Engineer: The target is the hydrogenase transcriptional regulatory protein hupR1 from Planctomycetia, possibly just one domain: MTSRILFVDDEGIVLKSLNRALSTTYDITTAYSAEEALGLLADQKFAVIVTDMRMPGGDGMWLIRKASEICSHCQFIVLTGNCDDATRENAMATGKVFAFLNKPCPIELLEEQIEKAIAARMEAYQV

The starting binder is a nanobody: QVQLQESGGGLVQAGGSLRLSCAASGRTFSIELMGWFRQAPGTEREFVAAIFWSSGSTYYADSVKGRFTISIDKAKNTVYLQMNSLKPEDTAVYYCAAKLRLGVGGGYDYWGQGTQVTVSS

In silico complex, binder last:
């Protein structure tokens, strides 16, 4: 069974690149905004959500907060280009972010974190 | 490896104050981050405040900013939550949590048993 991954980023070039790199491994869905992502989560289940932090409208932390209310088993990975230490630490402090990754991110590292997040989801589901 | 013990909960009138303590024992040198969470009946556990062990940097949920202060006494391996201007909606079981530098996953690795805080109107 192929794991379902949601990628959220307001930059279409980023989404296309990630889809091209990873779609042979995962069942990938993309969203251009936090609001679009929440709409998808209302109708579909995802194992891992990979989101940019800075997006017009609702940012990545806003998305994580809202999505956690409707998907208790979802794992969140942040993948972002510009993020100060305070923003990163604040995200980590909530306990909701599985991994915090900087762009550019080697695809092998992103795959590694997605696999770890899937494994952590399975452990949380059993408890 | 790490044990956490909360204390200081109780019953308090709205507008009042309480100070929670969380004593950490065991392999405390491996702790990266300490946090407070709370859970009211019928709700999911929610983040309240956190402090990074080495830097002392603090972070708060929006609902408690300006009213709650997290602090740490490294010599006693104890984290505190000073709660001022308490409201009935602050009523919950408060949990202390610790995240290790080498812990599994992104979440907190160890949790206390919880201490009840009840704020009467």
């Amino acid at each position: 069974m192929t794991s379902r991954i949601l990628f959220v980023d307001d930059e279409g070039i980023v989404l296309k690149s990630l889809n091209r790199a990873l779609s042979t491994t995962y069942d990938i869905t993309t969203a251009y905004s936090a609001e679009e992502a929440l709409g998808l989560l209302a109708d579909q289940k995802f194992a891992v959500i990979v989101t940019d932090m800075r997006m017009p409208g609702g940012d990545g932390m806003w998305l994580i907060r809202k999505a956690s209310e409707i998907c208790s088993h979802c794992q969140f990975i942040v993948l972002t280009g510009n993020c100060d230490d305070a923003t990163r630490e604040n995200a980590m402090a909530t306990g909701k972010v599985f991994a915090f990754l900087n762009k550019p991110c080697p695809i092998e590292l992103l795959e590694e974190q997605i696999e770890k997040a899937i494994a952590a989801r399975m452990e949380a589901y059993q408890v | 490896q790490v044990q956490l013990q909360e204390s200081g909960g109780g019953l308090v009138q709205a507008g009042g104050s309480l100070r929670l303590s969380c004593a950490a024992s065991g392999r405390t040198f491996s702790i990266e981050l300490m946090g407070w969470f709370r859970q009211a009946p019928g709700t999911e556990r929610e983040f309240v405040a956190a402090i990074f062990w080495s830097s002392g940097s603090t972070y708060y949920a929006d609902s408690v900013k300006g009213r709650f202060t997290i602090s740490i006494d490294k010599a006693k391996n104890t984290v505190y939550l000073q709660m001022n201007s308490l409201k009935p909606e602050d009523t919950a079981v408060y949990y202390c949590a610790a995240k290790l530098r080498l812990g599994v996953g992104g979440g907190y690795d160890y949790w206390g048993q919880g201490t009840q805080v009840t704020v009467s109107s």

How does it sit?

Analyst: Mostly against one target helix. Numbering each chain sequentially, the binder's framework Phe47 and CDR2 residues Ala50, Phe52 and Tyr59 cover the stretch from target Ala86 to Thr94, while Tyr108 in CDR3 meets target Ala93 and Gly95. All structures and outcomes here come from computational predictions of the interface, not measurements.

Engineer: Binder Phe52 packs against target Glu89 and Met92. How does the Phe52Tyr variant compare in affinity?

Analyst: It is predicted to outperform the start and becomes the best design so far. Tyr52 gives up Met92 but hydrogen-bonds to the Glu89 backbone, so the added hydroxyl probably anchors the ring. Binder Leu33 also replaces Ala50 against target Ala93.

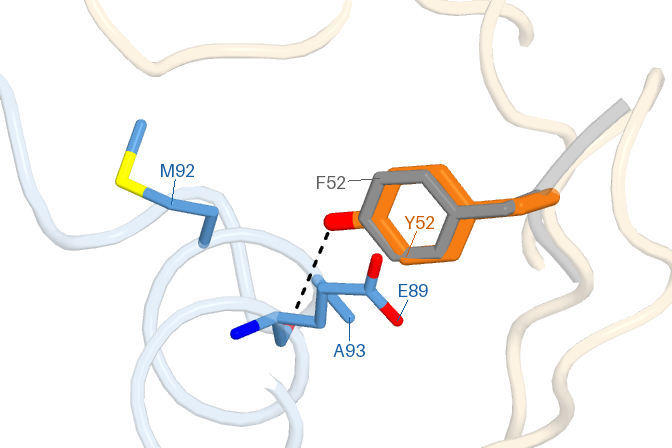
Phe52Tyr near target Glu89, Met92 and Ala93, with the old side chain gray, the new one orange and target residues blue. Each close-up shows one of several predicted models, with close polar atoms joined by dashes; the text goes by what most predictions agree on, which may be fewer bonds.

Engineer: In CDR2, Ser57 grazes target Glu89, while Tyr59 hydrogen-bonds to it and lies along its helix. How do Ser57Asp and Tyr59Asp together affect binding?

Analyst: Predicted binding drops sharply, and no reliable pose emerges. Two new negative charges may repel Glu89, and a large packing surface is removed.

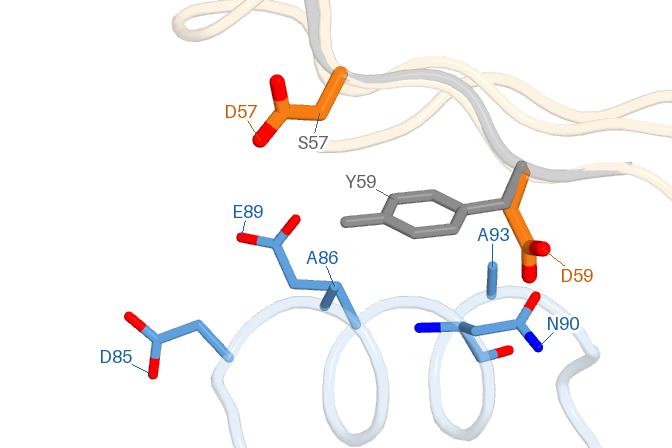
Ser57Asp and Tyr59Asp overlaid on the earlier pose, near target Asp85, Glu89 and Asn90.

Engineer: Tyr52 holds target Glu89, and Gly106 in CDR3 skims target Met92, Gly95, Val97 and Phe98. Does Tyr52His with Gly106Tyr compromise binding?

Analyst: Yes, severely in the prediction, which cannot place the binder confidently. Histidine may not reach the backbone, or tyrosine may not fit where glycine sat.

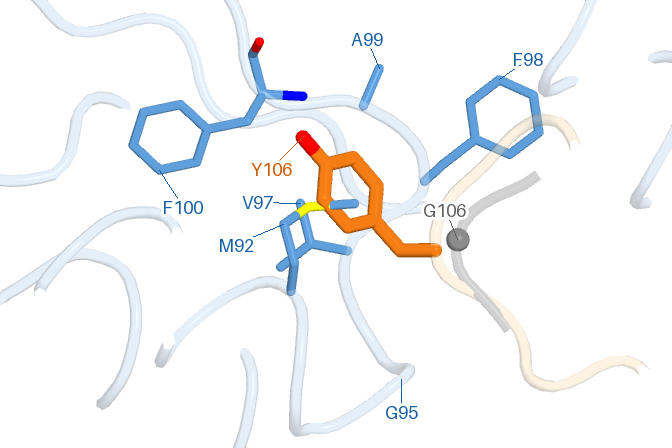
Gly106Tyr overlaid on the earlier pose, near target Met92, Val97 and Phe98.

Engineer: Ser57 lies near target Glu89, and Tyr108 rests on target Ala93 and Gly95, bonding to the Ala93 backbone. Does Ser57Trp with Tyr108Leu raise, lower or preserve binding?

Analyst: It lowers predicted binding greatly, leaving the pose uncertain. Leucine's side chain cannot make that hydrogen bond, though tryptophan's bulk could also be responsible.

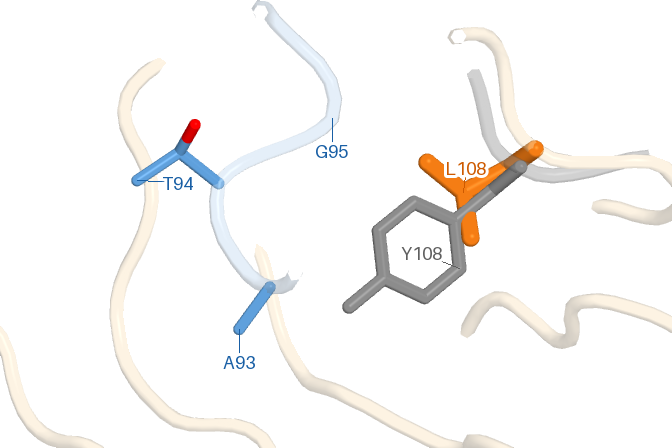
Tyr108Leu overlaid on the earlier pose, near target Ala93, Thr94 and Gly95.

Engineer: Leu33 in CDR1 contacts target Ala93, and Tyr52 contacts target Glu89. Would Leu33Thr with Tyr52Leu strengthen the grip?

Analyst: No, the modelled grip is far weaker, with no dependable pose. Position 33 becomes smaller and more polar while 52 loses its ring and hydroxyl, and either could matter.

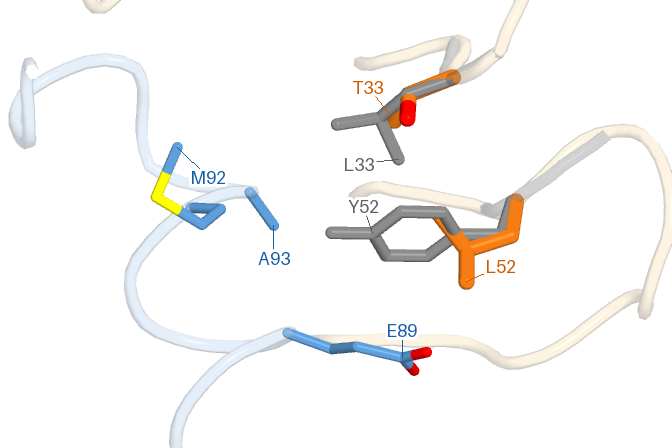
Leu33Thr and Tyr52Leu overlaid on the earlier pose, near target Glu89, Met92 and Ala93.

Engineer: Gly107 in CDR3 brushes target Gly95. How does Gly107Ser compare with the best design so far?

Analyst: The two match closely in predicted affinity, so Gly107 stays. Serine makes the same faint contact, suggesting there is room for a side chain here.

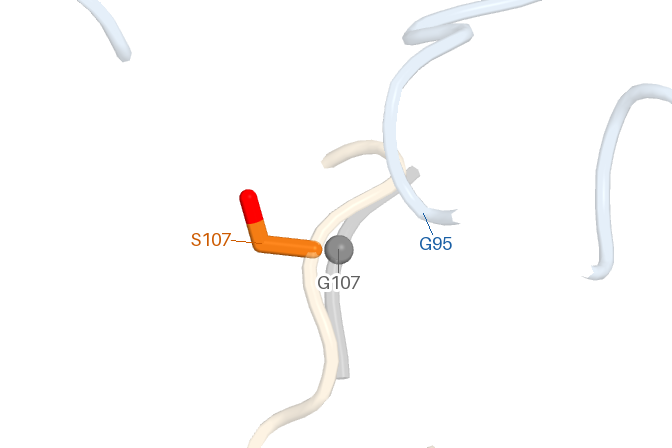
Gly107Ser beside target Gly95.

Engineer: In CDR2, Ala50 and Ser57 lightly touch target Ala93 and Glu89, respectively. What do Ala50Pro and Ser57Pro do to binding?

Analyst: Computed binding falls steeply, and the placement becomes unreliable. Proline restricts the backbone and lacks an amide hydrogen, so these mutations may distort the hairpin carrying Tyr52 and Tyr59.

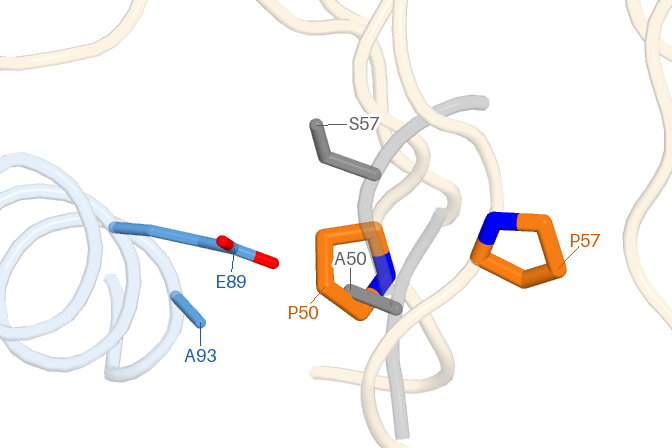
Ala50Pro and Ser57Pro near target Glu89 and Ala93.

Engineer: Leu33 packs against target Ala93, and Gly107 is close to target Gly95. Does Leu33Ile with Gly107Leu hurt binding?

Analyst: No, it strengthens predicted binding, and both mutations carry forward. Ile33 only brushes target Met92 and Ala93, and Leu107 only brushes target Gln75, Gly95 and Ala120. Such light contacts don't explain the gain or show which mutation supplies it.

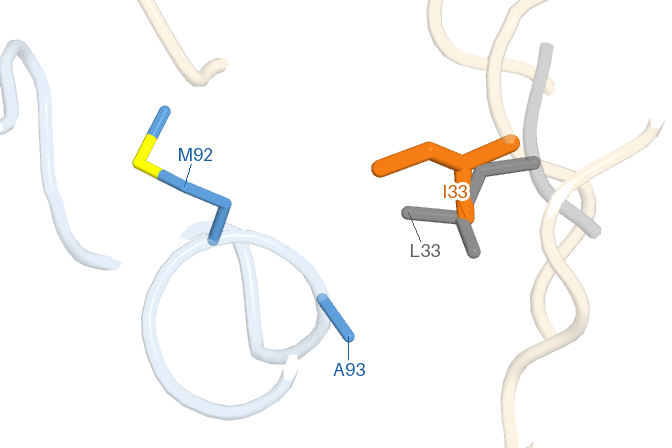
Leu33Ile beside target Met92 and Ala93.

Engineer: Gly105 in CDR3 just reaches target Phe98. Which way does Gly105Tyr move binding?

Analyst: Predicted binding is about the same, so it isn't kept. Tyr105 packs on target Phe98 and Lys116 and hydrogen-bonds to the lysine. Binder Val104 gains a backbone bond to target Phe100 and contact with Leu101, and binder Ile33 settles on target Met92, while Tyr59 leaves target Ala86. The contacts alone don't explain the lack of improvement.

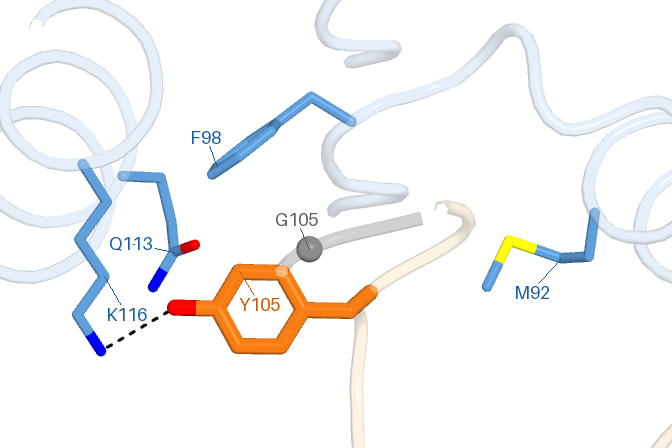
Gly105Tyr near target Phe98, Gln113 and Lys116.

Engineer: Tyr59 covers target Ala86, Glu89, Asn90 and Ala93, hydrogen-bonding to Glu89. Would Tyr59Ile tighten the grip?

Analyst: No, it is expected to weaken it greatly. Ile59 retains only Asn90 and Ala93. This single mutation suggests that tyrosine's reach and hydroxyl suit the partly polar helix better than hydrophobicity alone does.

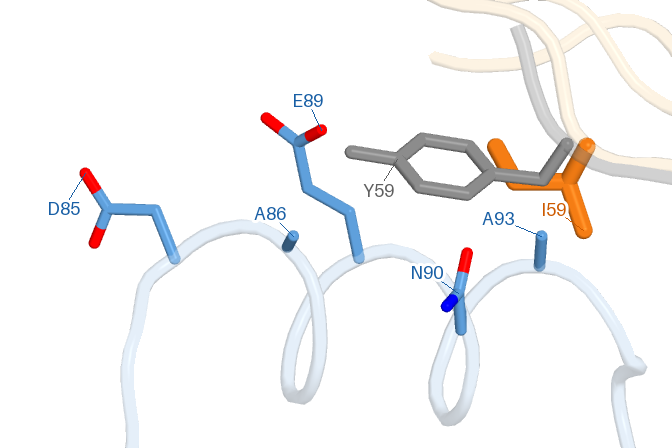
Tyr59Ile near target Ala86, Glu89, Asn90 and Ala93.

Engineer: Ile33 skims target Met92 and Ala93, and Tyr52 bonds to the target's Glu89 backbone. How does Ile33Thr with Tyr52Phe compare?

Analyst: It falls far short of the best design so far in predicted affinity. Thr33 makes no lasting contact, Phe52 packs on Glu89 and Ala93 without the hydrogen bond, and Tyr59 loses target Ala86. That fits the hydroxyl's earlier benefit, although threonine may share the blame.

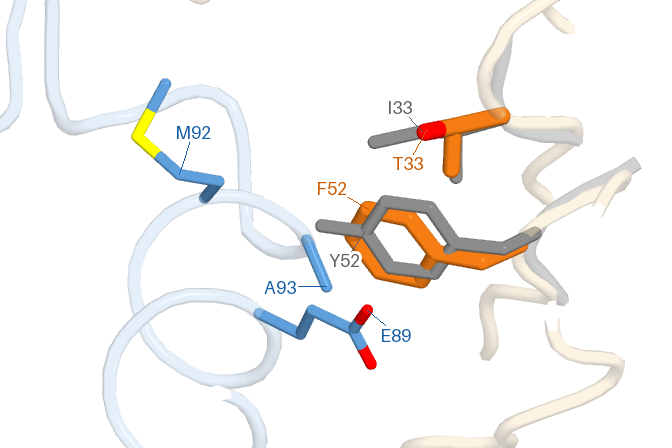
Ile33Thr and Tyr52Phe near target Glu89, Met92 and Ala93.

Engineer: Gly105 grazes target Phe98, and Leu107 grazes target Gln75, Gly95 and Ala120. How do Gly105Leu and Leu107Phe affect binding?

Analyst: It goes down substantially in the prediction. Leu105 makes only glancing contact with target Phe98 and Gln113, and Phe107 with target Val97. The extra bulk apparently finds no snug fit.

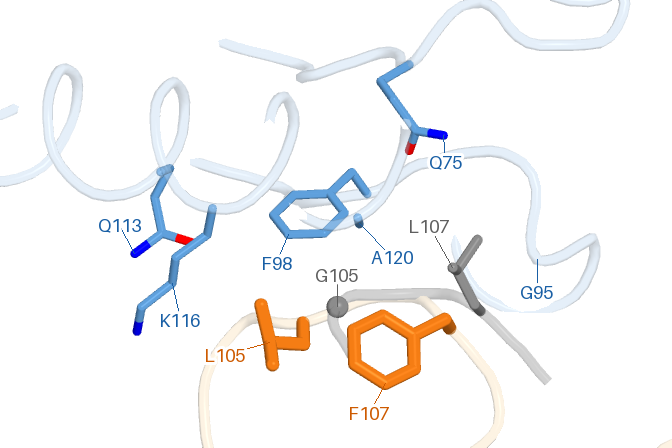
Gly105Leu and Leu107Phe near target Gln75, Gly95, Phe98 and Gln113.

Engineer: Leu102 in CDR3 has no consistent target contact, and Gly105 is near target Phe98. Does Leu102Ser with Gly105Tyr compromise binding?

Analyst: It doesn't; predicted binding improves, making this the best design so far. Tyr105 packs on target Phe98, Ala99, Gln113 and Lys116, hydrogen-bonding to the last two. The binder's Gly103 and Val104 backbones bond to target Arg88 and Phe100, respectively. Again Ile33 gains target Met92 and Tyr59 loses target Ala86. Ser102 stays off the target, but since Gly105Tyr alone was neutral, serine probably helps indirectly, perhaps by letting the loop settle.

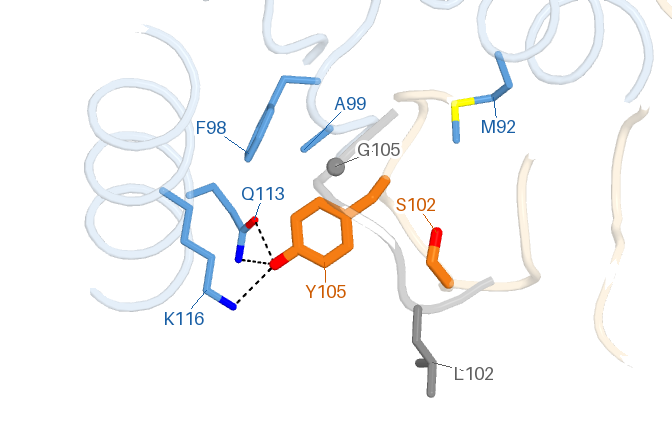
Leu102Ser and Gly105Tyr with target Phe98, Ala99, Gln113 and Lys116.

Engineer: Tyr105 now bonds to target Gln113 and Lys116, and Tyr108 to the target's Ala93 backbone. Does Tyr105Met with Tyr108Ile raise, lower or preserve binding?

Analyst: It lowers computed binding drastically, and no convincing pose remains. Both positions lose a ring and a hydroxyl, plausibly removing two CDR3 anchors at once.

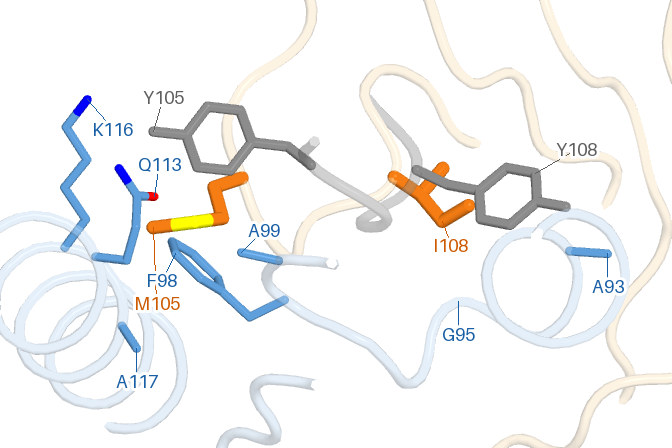
Tyr105Met and Tyr108Ile overlaid on the earlier pose, near target Ala93, Phe98 and Lys116.

Engineer: Tyr108 lies over target Ala93 and Gly95 as well as making that backbone bond. Would Tyr108Asn alone strengthen the grip?

Analyst: No, the predicted grip is much weaker and the pose unresolved. Asparagine can hydrogen-bond, but it is probably too short, and it lacks a flat ring to cover these small residues.

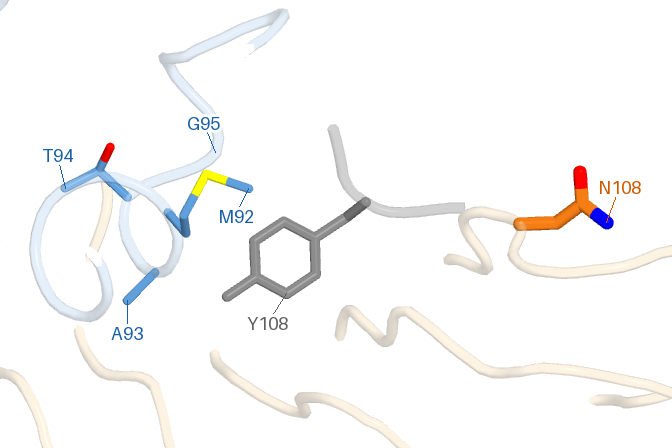
Tyr108Asn overlaid on the earlier pose, near target Ala93, Thr94 and Gly95.

Engineer: Tyr52 bonds to target Glu89, and Gly106 now pairs backbone to backbone with target Val97 and Phe98. How does Tyr52Ile with Gly106Asp compare?

Analyst: Its predicted affinity is far lower, without a trustworthy pose. Isoleucine lacks the hydroxyl, and aspartate may force a charge into a tight, hydrophobic spot. Their effects can't be separated.

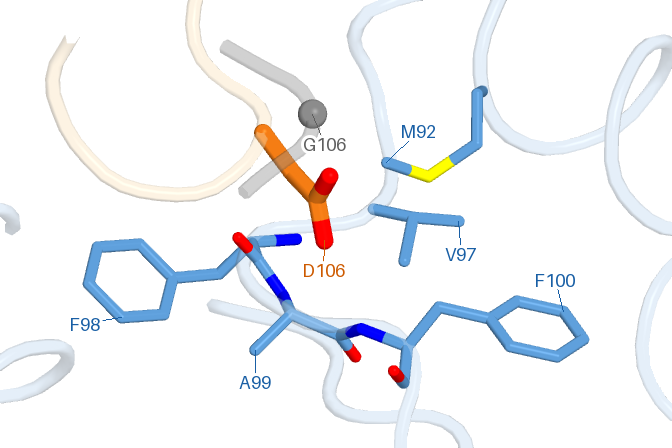
Gly106Asp overlaid on the earlier pose, near target Met92, Val97 and Phe98.

Engineer: Ser57 brushes target Glu89, and Tyr105 spans target Phe98, Ala99, Gln113 and Lys116. How is binding affected by Ser57His with Tyr105Trp?

Analyst: It goes down in the prediction. His57 gains a hydrogen bond to Glu89, but Trp105 keeps only Phe98. The backbone bonds from binder Gly103 to target Arg88 and binder Gly106 to target Val97 also disappear, suggesting that the larger ring shifts the loop.

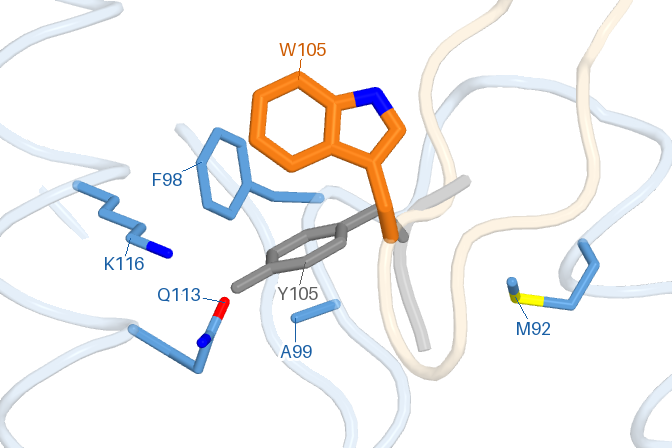
Tyr105Trp near target Phe98, Gln113 and Lys116.

Engineer: Which design is best overall?

Analyst: The one carrying Leu33Ile, Phe52Tyr, Leu102Ser, Gly105Tyr and Gly107Leu. It is predicted to bind far better than the start, with moderate confidence in the interface: QVQLQESGGGLVQAGGSLRLSCAASGRTFSIEIMGWFRQAPGTEREFVAAIYWSSGSTYYADSVKGRFTISIDKAKNTVYLQMNSLKPEDTAVYYCAAKLRSGVYGLYDYWGQGTQVTVSS

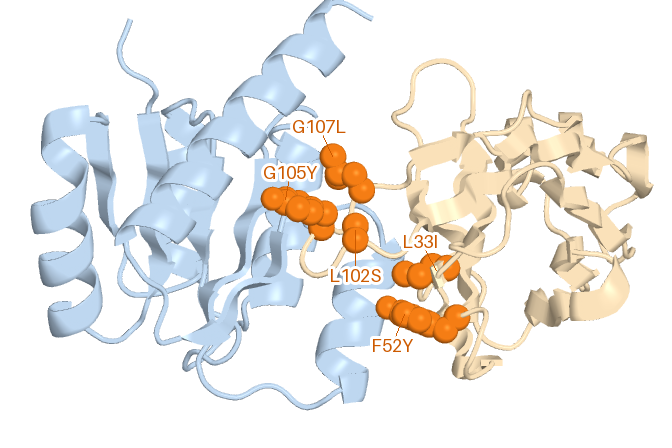
The final complex, with the target pale blue, the binder pale orange and the mutated side chains as orange spheres.

Engineer: What does this target want from a binder?

Analyst: The predictions favor tyrosines that both pack and hydrogen-bond: binder positions 52 and 59 at target Glu89, 108 at target Ala93, and 105 between target Phe98, Gln113 and Lys116, accompanied by serine at 102. Hydrophobic binder residues support them, with Ile33 on target Met92, Phe37 and Phe47 on target Thr94, and Leu107 on target Phe98. They also favor CDR3 lying close enough for Val104 and Gly106 to pair with the target's backbone at Val97, Phe98 and Phe100.

The clearest thing to avoid is shortening Tyr59 or Tyr108. Acids or prolines in CDR2, threonine at 33, tryptophan at 105 and replacements for Gly106 also look unfavorable, though each appears only alongside another mutation.